Designing a minibinder against a Meloidogyne triacylglycerol lipase

The site on this lipase posed a problem of mixed chemistry: aromatic and aliphatic side chains lay among charged and polar groups, across both helices and loops. A binder had to cover the oily surface without burying polar atoms that it could not satisfy. The starting point was a 70-residue minibinder with two helices. All structures and outcomes here were computed rather than measured, with each effect judged by comparing predicted interfaces.

Target sequence: MYLINLFNFYKNYLIYLIFFLSINNTLSTISTSFSNFIRENYGEKVENLLARRDLGPGGSFGGGEEEIIINKIINKNRPVVLVHGLSTIAGEYENIRQHFLLNGYNYNQIFASSYAHGKLHWVKDSMECKHVKLIRLLFIAVSNYSNSQIDVIGYSMGSPIARKAILGGKCVETNEDLGPPITHLIHSFLGVAGANRDAVLLCKLLQYSTKHGYGPCNNITGIKCHSNFLDDLNSSNRYRFEASKKIYTMYSETDEIVGYKDCDGKQVTEINGQDHSLKLNAHTHFTTIFLTPQQQIEILKGKYD

Starting binder: LRFDDLSPSQKRRFRRLRRRFRNRLKDYFDEFNKNASDDPEDLDERVEELAEAILELFEKMREDFFRLFL

Predicted structure:
Amino acid sequence: MYLINLFNFYKNYLIYLIFFLSINNTLSTISTSFSNFIRENYGEKVENLLARRDLGPGGSFGGGEEEIIINKIINKNRPVVLVHGLSTIAGEYENIRQHFLLNGYNYNQIFASSYAHGKLHWVKDSMECKHVKLIRLLFIAVSNYSNSQIDVIGYSMGSPIARKAILGGKCVETNEDLGPPITHLIHSFLGVAGANRDAVLLCKLLQYSTKHGYGPCNNITGIKCHSNFLDDLNSSNRYRFEASKKIYTMYSETDEIVGYKDCDGKQVTEINGQDHSLKLNAHTHFTTIFLTPQQQIEILKGKYD
Amino acid sequence: LRFDDLSPSQKRRFRRLRRRFRNRLKDYFDEFNKNASDDPEDLDERVEELAEAILELFEKMREDFFRLFL
């Protein structure tokens, strides 16, 4: 009788966790501790930029309180920064955050912000310099806050954005120089369904973007094969800049958004010099990220090294 | 989640959901491209309508895939 009640308690705990995720409008942005760190080291303007309170409580997440930071000494996990894809904001990845928390990560070890406006006008969004700058500042701030190298998970359009944030150098549309590579801050890079070379099927459908020179498939800042942005990242003189130790990709051949092979016949998610590529069976563009947090953790912990 | 670890029933449901989503997505884009116009105001309105429909489809797909495993 008591063992049956204990079993039902664990099932009910999982049900409560799912219910909590469905009412996540009670979430806060980044923690007070992380907010104060950003403000003290980078100023109020950078803190406002990274917190994204204009997007509500889902605009960002991550950081601990002083008590949780002390407990970090016992836990050896590197901080993880998740970079969202097109049409989304940080808070839409809460199920991934919760899975990491249930698998030994603390609040101060999983971070995200939002580089764009989520669902608002997403068909006009692309990989702009301002988006890259926000993500680059986030990587620097998290690494310094944690006094540690970080791991990066880049999803879809968030993969090439995160890659440019690490690379630095000149933005393709503004010529602003972002500074030198920050590769030394990054331990491992994981591209998940990354639009690193193309978004073949999306860009066949969004022909207005190419034709009119704005949105996700434009020839300058788009996730379209041979956009200026993707040519900068994938040029032959670029090699293993995304991480100090390991570069991974995870993908599915049945991805209905990025597809499988780019306009040159190369695999769309491939990163030059990647250490491992994990092919998932039967996944969609969305299930590749949202149903795989366990695989993401295993990859970052070196299971496939 | 590993697809290969699913039961035969779960694999069938997963594939059916994937096919349904892909077909619905294609239908929205086919309808958009069929009525194409170069008028900037008409294009902007139609692009925003497409964006809303796609987001609703994504939300439904996310819910349906999670429900498959609950």
């Amino acid at each position: 009788m008591y063992l049956i009640n204990l079993f039902n308690f664990y099932k009910n705990y999982l049900i409560y966790l799912i219910f909590f995720l469905s009412i996540n409008n009670t979430l806060s942005t980044i923690s007070t501790s992380f907010s104060n760190f950003i403000r003290e080291n980078y100023g109020e303007k950078v803190e406002n930029l990274l917190a994204r309170r204009d997007l509500g409580p889902g605009g960002s997440f991550g950081g601990g309180e002083e008590e949780i930071i002390i407990n970090k000494i016992i836990n050896k996990n590197r901080p993880v920064v998740l970079v969202h894809g097109l049409s989304t904001i940080a808070g839409e990845y809460e199920n991934i955050r919760q899975h990491f928390l249930l698998n030994g990560y603390n609040y101060n070890q999983i971070f995200a912000s939002s580089y764009a406006h989520g669902k608002l006008h997403w068909v006009k969004d692309s990989m702009e310099c301002k988006h890259v700058k926000l993500i680059r500042l986030l990587f620097i701030a998290v690494s310094n806050y944690s006094n540690s190298q970080i791991d990066v998970i880049g999803y879809s359009m968030g993969s090439p954005i995160a890659r440019k944030a690490i690379l630095g150098g000149k933005c393709v549309e503004t010529n602003e120089d972002l500074g030198p590579p920050i590769t030394h801050l990054i331990h491992s890079f994981l591209g998940v369904a990354g639009a690193n070379r193309d978004a073949v099927l999306l860009c066949k459908l969004l022909q207005y973007s190419t034709k009119h020179g704005y949105g996700p498939c434009n020839n300058i800042t788009g996730i379209k094969c041979h956009s200026n942005f993707l040519d900068d990242l994938n040029s032959s003189n670029r090699y293993r800049f995304e991480a100090s130790k390991k570069i991974y990709t995870m993908y599915s051949e049945t991805d209905e958004i990025v597809g499988y092979k780019d306009c040159d016949g190369k695999q769309v998610t491939e990163i030059n010099g990647q250490d491992h590529s994990l092919k998932l069976n039967a996944h969609t563009h969305f299930t590749t990220i949202f149903l795989t947090p366990q695989q993401q953790i295993e990859i970052l912990k070196g299971k496939y090294d | 989640l590993r697809f290969d670890d699913l039961s035969p029933s779960q694999k069938r449901r997963f594939r059916r959901l994937r096919r349904r989503f892909r077909n619905r997505l294609k239908d929205y884009f086919d309808e958009f491209n069929k009525n194409a116009s170069d008028d900037p105001e008409d294009l902007d309105e139609r692009v925003e309508e497409l964006a809303e429909a796609i987001l609703e489809l994504f939300e439904k797909m996310r819910e349906d895939f999670f429900r498959l495993f609950l």

Each variant was made from, and compared with, the best design up to that point, called the working design. Substitutions always refer to the binder.

1. The p.Leu43Val variant was predicted to bind about as strongly as the working design. Leu43, in the binder's second helix, packed against target His212, and the shorter valine did the same. Binder Phe66 also picked up target Phe19, without any net benefit. The contact with His212 apparently did not need leucine's extra carbon. Leucine stayed.

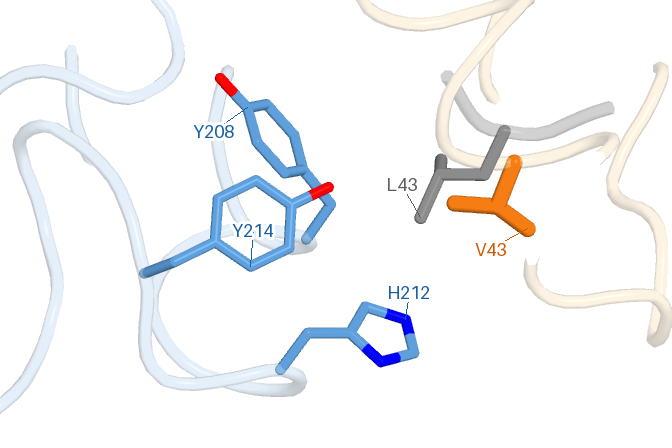
The p.Leu43Val substitution beside target Tyr208, His212 and Tyr214, with the old side chain gray, the new one orange and target residues blue. Throughout, dashed lines are the polar contacts of just the one model drawn; the text goes by what most predictions agree on, which may be fewer bonds.

2. With p.Arg18Phe, the binder was expected to grip the target far less well. Arg18, in the first helix, hydrogen-bonded to target Thr254 and the backbone of Ala282, and lay against Thr254 and Thr284. The variant could not be placed on the target with confidence, so its contacts were unknown. A rigid, uncharged ring that cannot donate those hydrogen bonds probably suited this polar spot badly. Arginine was retained.

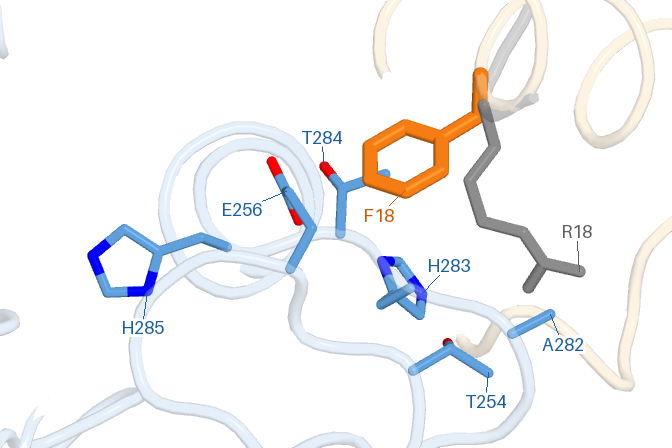
The p.Arg18Phe variant laid onto the earlier design's pose, near target Thr254, Glu256, Ala282, His283, Thr284 and His285.

3. For p.Phe29Tyr, the estimated affinity was close to that of the working design. Phe29, in the first helix, rested on target Leu205 and Leu206. Tyrosine rested on Lys204 and Leu205 and hydrogen-bonded to Gln207. Some packing appeared elsewhere, while the salt bridge from binder Glu48 to target Lys124 disappeared. These gains and losses may have cancelled, and the substitution was not kept.

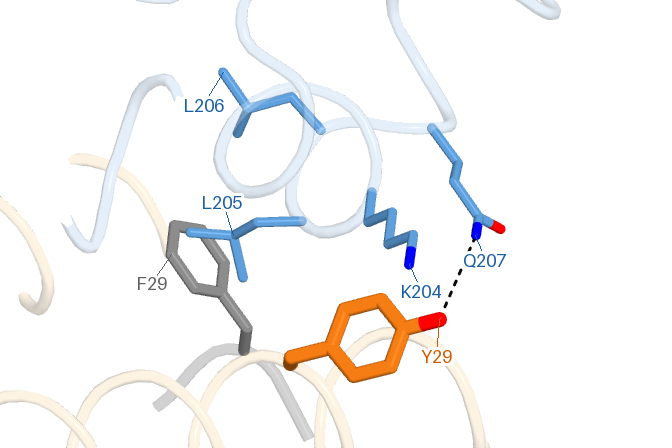
Position 29 in p.Phe29Tyr, with target Lys204, Leu205, Leu206 and Gln207.

4. Modelled binding after p.Asp44Trp was on par with the working design. Asp44, in the second helix, formed a salt bridge with target Lys124, whereas tryptophan packed against that lysine and Tyr214. Binder Glu48 lost its hold on target His121 and Lys124, but binder Glu52 and Leu55 reached target Leu120. Packing seemed to compensate for the lost charge pairing without surpassing it, so aspartate remained.

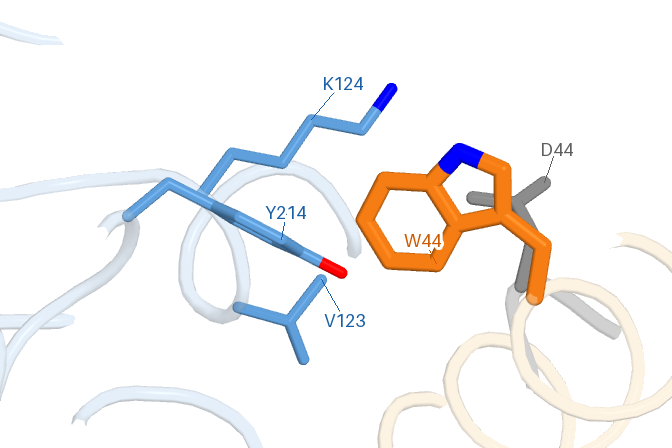
The p.Asp44Trp substitution alongside target Val123, Lys124 and Tyr214.

5. For p.Phe58Lys, the predicted binding outlook was positive. Phe58, in the second helix, had no consistent contact with the target. Lysine hydrogen-bonded to target Ser87, and binder Leu70 settled against target Tyr16. A flexible chain ending in an amine plausibly reached a polar partner that the ring could not use. This variant became the working design.

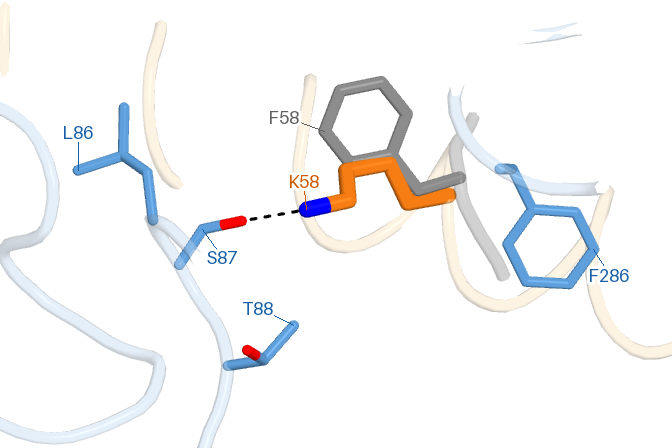
Position 58 in p.Phe58Lys, with target Leu86, Ser87, Thr88 and Phe286.

6. The p.Phe21Glu variant was predicted to bind less strongly than the working design. Phe21, in the first helix, packed against target Glu256. The substitution replaced that contact with a negative charge close to the target's own carboxylate. Repulsion, together with the lost packing, was the likely cause, and phenylalanine was kept.

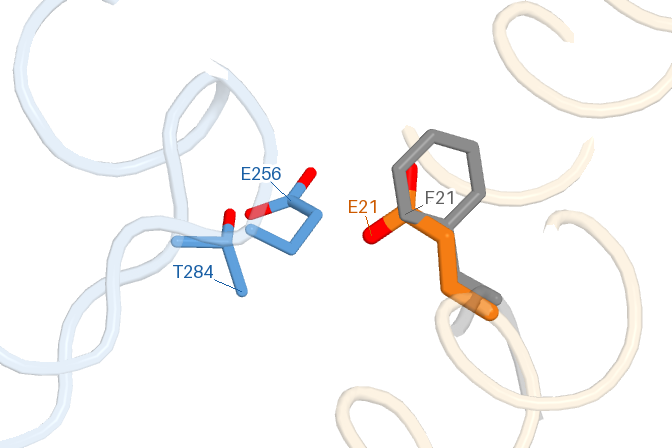
The p.Phe21Glu substitution near target Glu256 and Thr284.

7. With p.Arg18Gln, the modelled grip on the target was worse. In the current working design, Arg18 hydrogen-bonded to the backbone of target Ala282 and packed on Thr284. Glutamine preserved both interactions and also hydrogen-bonded to Thr254, so the contacts alone did not explain the decline. Taken with p.Arg18Phe, the result suggested that arginine's length or positive charge mattered, perhaps because target Glu256 lay nearby. Arg18 stayed.

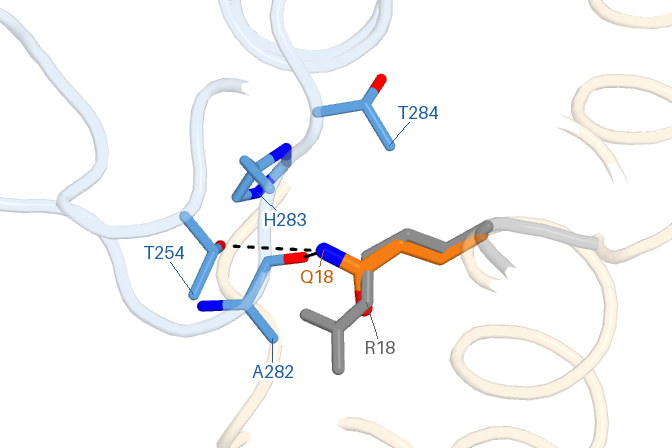
Position 18 in p.Arg18Gln, with target Thr254, Ala282, His283 and Thr284.

8. The affinity of p.Phe3Asn was estimated to be far below that of the working design. Phe3, in the binder's N-terminal loop, covered target Asn281 and Ala282. Asparagine still touched Asn281 and hydrogen-bonded to its backbone, but no longer reached Ala282. Farther away, binder Arg62 lost its hydrogen bond to the backbone of target Glu92, although Arg62 and Leu70 found new packing. The broad ring probably anchored the loop in a way that a small amide could not, and it was retained.

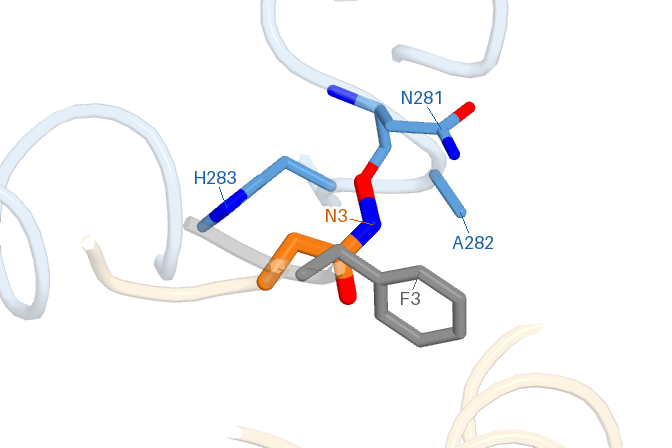
The p.Phe3Asn substitution beside target Asn281, Ala282 and His283.

9. Computed binding after p.Phe29Ala roughly matched the working design. Alanine kept the contact with target Leu205 but gave up Leu206. Binder Glu48 lost its bonds to target His121 and Lys124, while binder Phe65 and Phe66 gained packing on target Thr284 and Phe286, respectively. Since neither tyrosine nor alanine had changed the outcome, position 29 appeared tolerant. Phe29 was left in place.

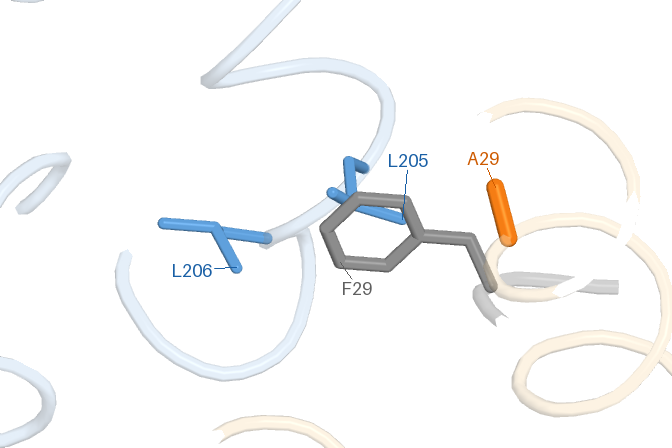
Position 29 in p.Phe29Ala, with target Leu205 and Leu206.

10. For p.Leu43Tyr, the computed outlook for binding was favorable. Where leucine had touched target His212, tyrosine packed against Tyr208 and Tyr214. The binder's N-terminus also rearranged: Leu1 exchanged backbone hydrogen bonds for packing on target Ile15, and Arg2 packed on target Leu280 and Gln295 and was no longer near the like charge of Lys303. Given that valine had made no difference, a larger ring reaching the target tyrosines was a reasonable explanation, though the distant shifts may have contributed. Tyr43 joined Lys58 in the working design.

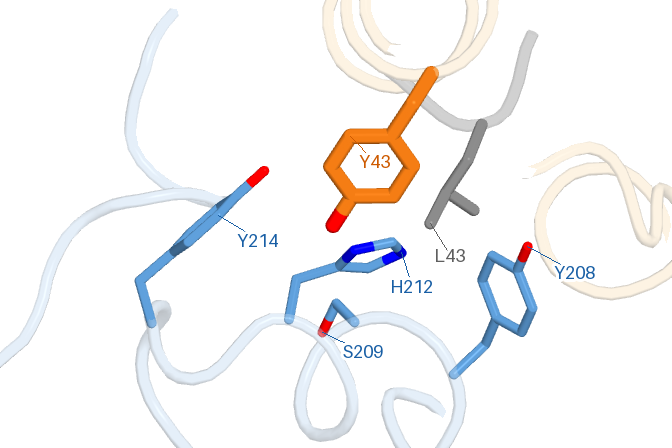
The p.Leu43Tyr substitution among target Tyr208, Ser209, His212 and Tyr214.

11. The p.Leu50Ile variant was expected to bind more weakly than the working design. Both side chains only grazed target Val123 from the second helix, so the local contact explained little. Elsewhere, binder Arg22 lost target Thr254 and Glu256, and binder Ala51 lost target Leu120, although Arg18 and Ala51 made other contacts. Isoleucine's branching next to the backbone may have disturbed how the helices sat together. Leucine was kept.

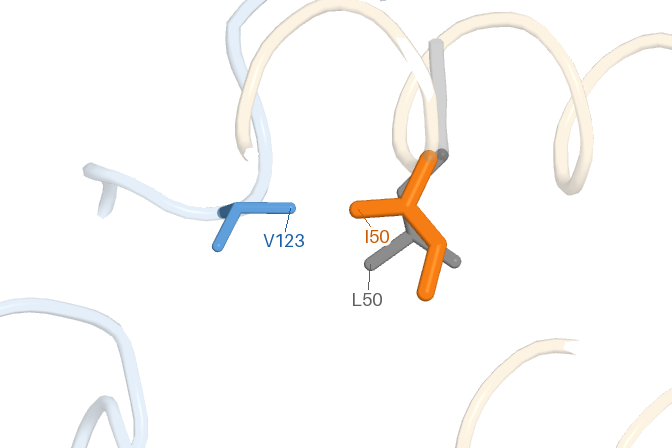
Position 50 in p.Leu50Ile, with target Val123.

12. With p.Glu63Lys, the predicted grip was about the same. Glu63, late in the second helix, just brushed target Phe19, while lysine packed against it. Reversing the charge thus had little effect, consistent with a peripheral position facing an uncharged ring. The substitution was not carried forward.

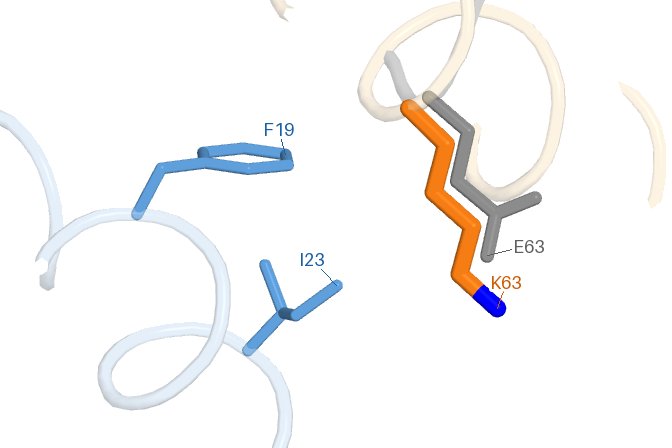
The p.Glu63Lys substitution near target Phe19 and Ile23.

13. For p.Asn35Ala, the estimated affinity was lower than that of the working design. Neither residue made a lasting target contact from this position, late in the first helix. Even so, binder Leu1 lost its packing on target Ile15 and Leu291, and binder Arg22 lost its hydrogen bond to the backbone of target Thr254. Any effect was presumably indirect, through the binder's shape, and its cause was unclear. Asn35 remained.

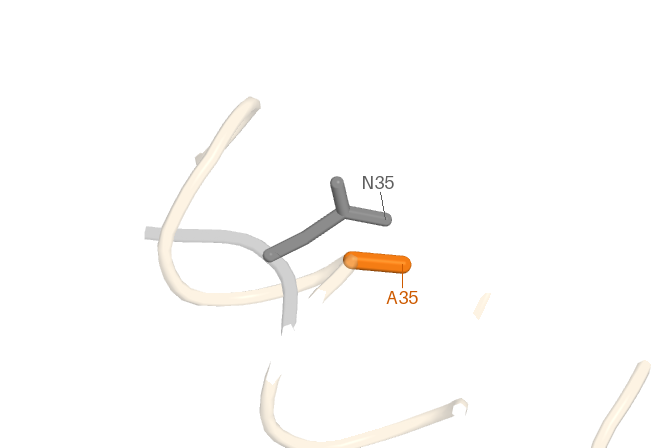
The p.Asn35Ala substitution, with no target residue close enough to be drawn.

14. Predicted binding after p.Ser37Glu was better than that of the working design. Ser37, at the end of the first helix, hydrogen-bonded through its backbone to target Tyr208. Glutamate packed against that tyrosine and formed a salt bridge with target Lys211. Binder Arg18, Phe29 and Phe32 gained packing, while Leu55 lost target Leu120. Glutamate likely suited the spot because its methylenes could lie on the ring while its carboxylate reached the lysine. It was adopted.

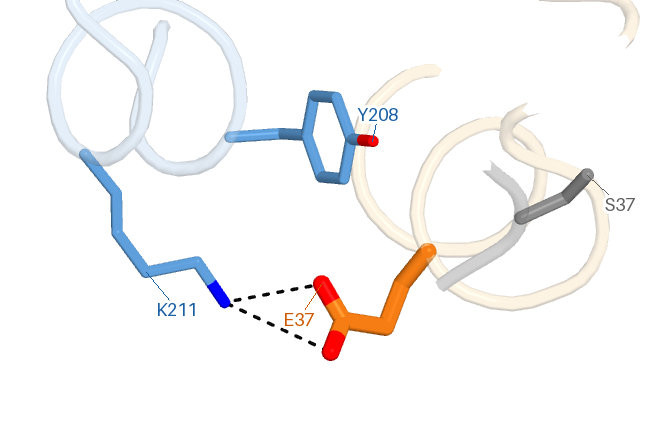
The p.Ser37Glu substitution with target Tyr208 and Lys211, the old binder laid onto the new pose.

The best design overall combined p.Phe58Lys, p.Leu43Tyr and p.Ser37Glu. It was predicted to bind far better than the start, and its interface was modelled with confidence.

Final binder: LRFDDLSPSQKRRFRRLRRRFRNRLKDYFDEFNKNAEDDPEDYDERVEELAEAILELKEKMREDFFRLFL

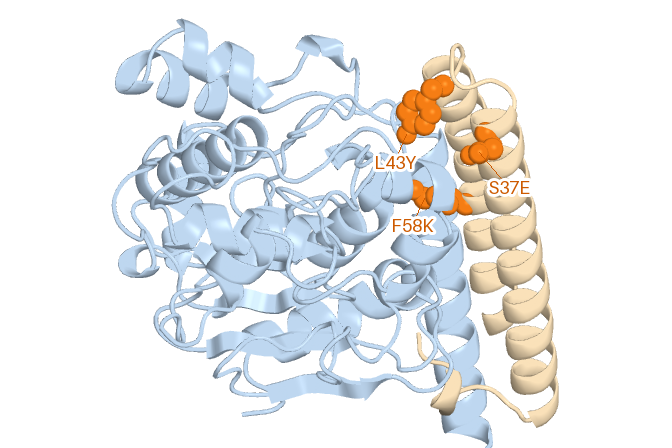
The whole final complex, with the target pale blue, the binder pale orange and the side chains that differ from the start as orange spheres.

For this target, the predictions favored an aromatic ring at binder position 3, over target Asn281 and Ala282, and arginine at 18, beside target Thr254 and Thr284. They favored glutamate at 37, paired with target Lys211, and tyrosine at 43, between target Tyr208 and Tyr214. Position 58 preferred lysine, which in the final model formed a salt bridge with target Glu92 and lay against Phe286. Binder Phe14, Phe32, Ile54, Phe65 and Phe66 supplied hydrophobic packing, and Arg62 also paired with target Glu92, but none of these was tested. Positions 29, 44 and 63 tolerated the replacements tried. The predictions argued against a small polar residue at 3, an uncharged replacement at 18 and an acid at 21 facing target Glu256. They also favored keeping Leu50 and Asn35, even though those residues made little or no contact with the target.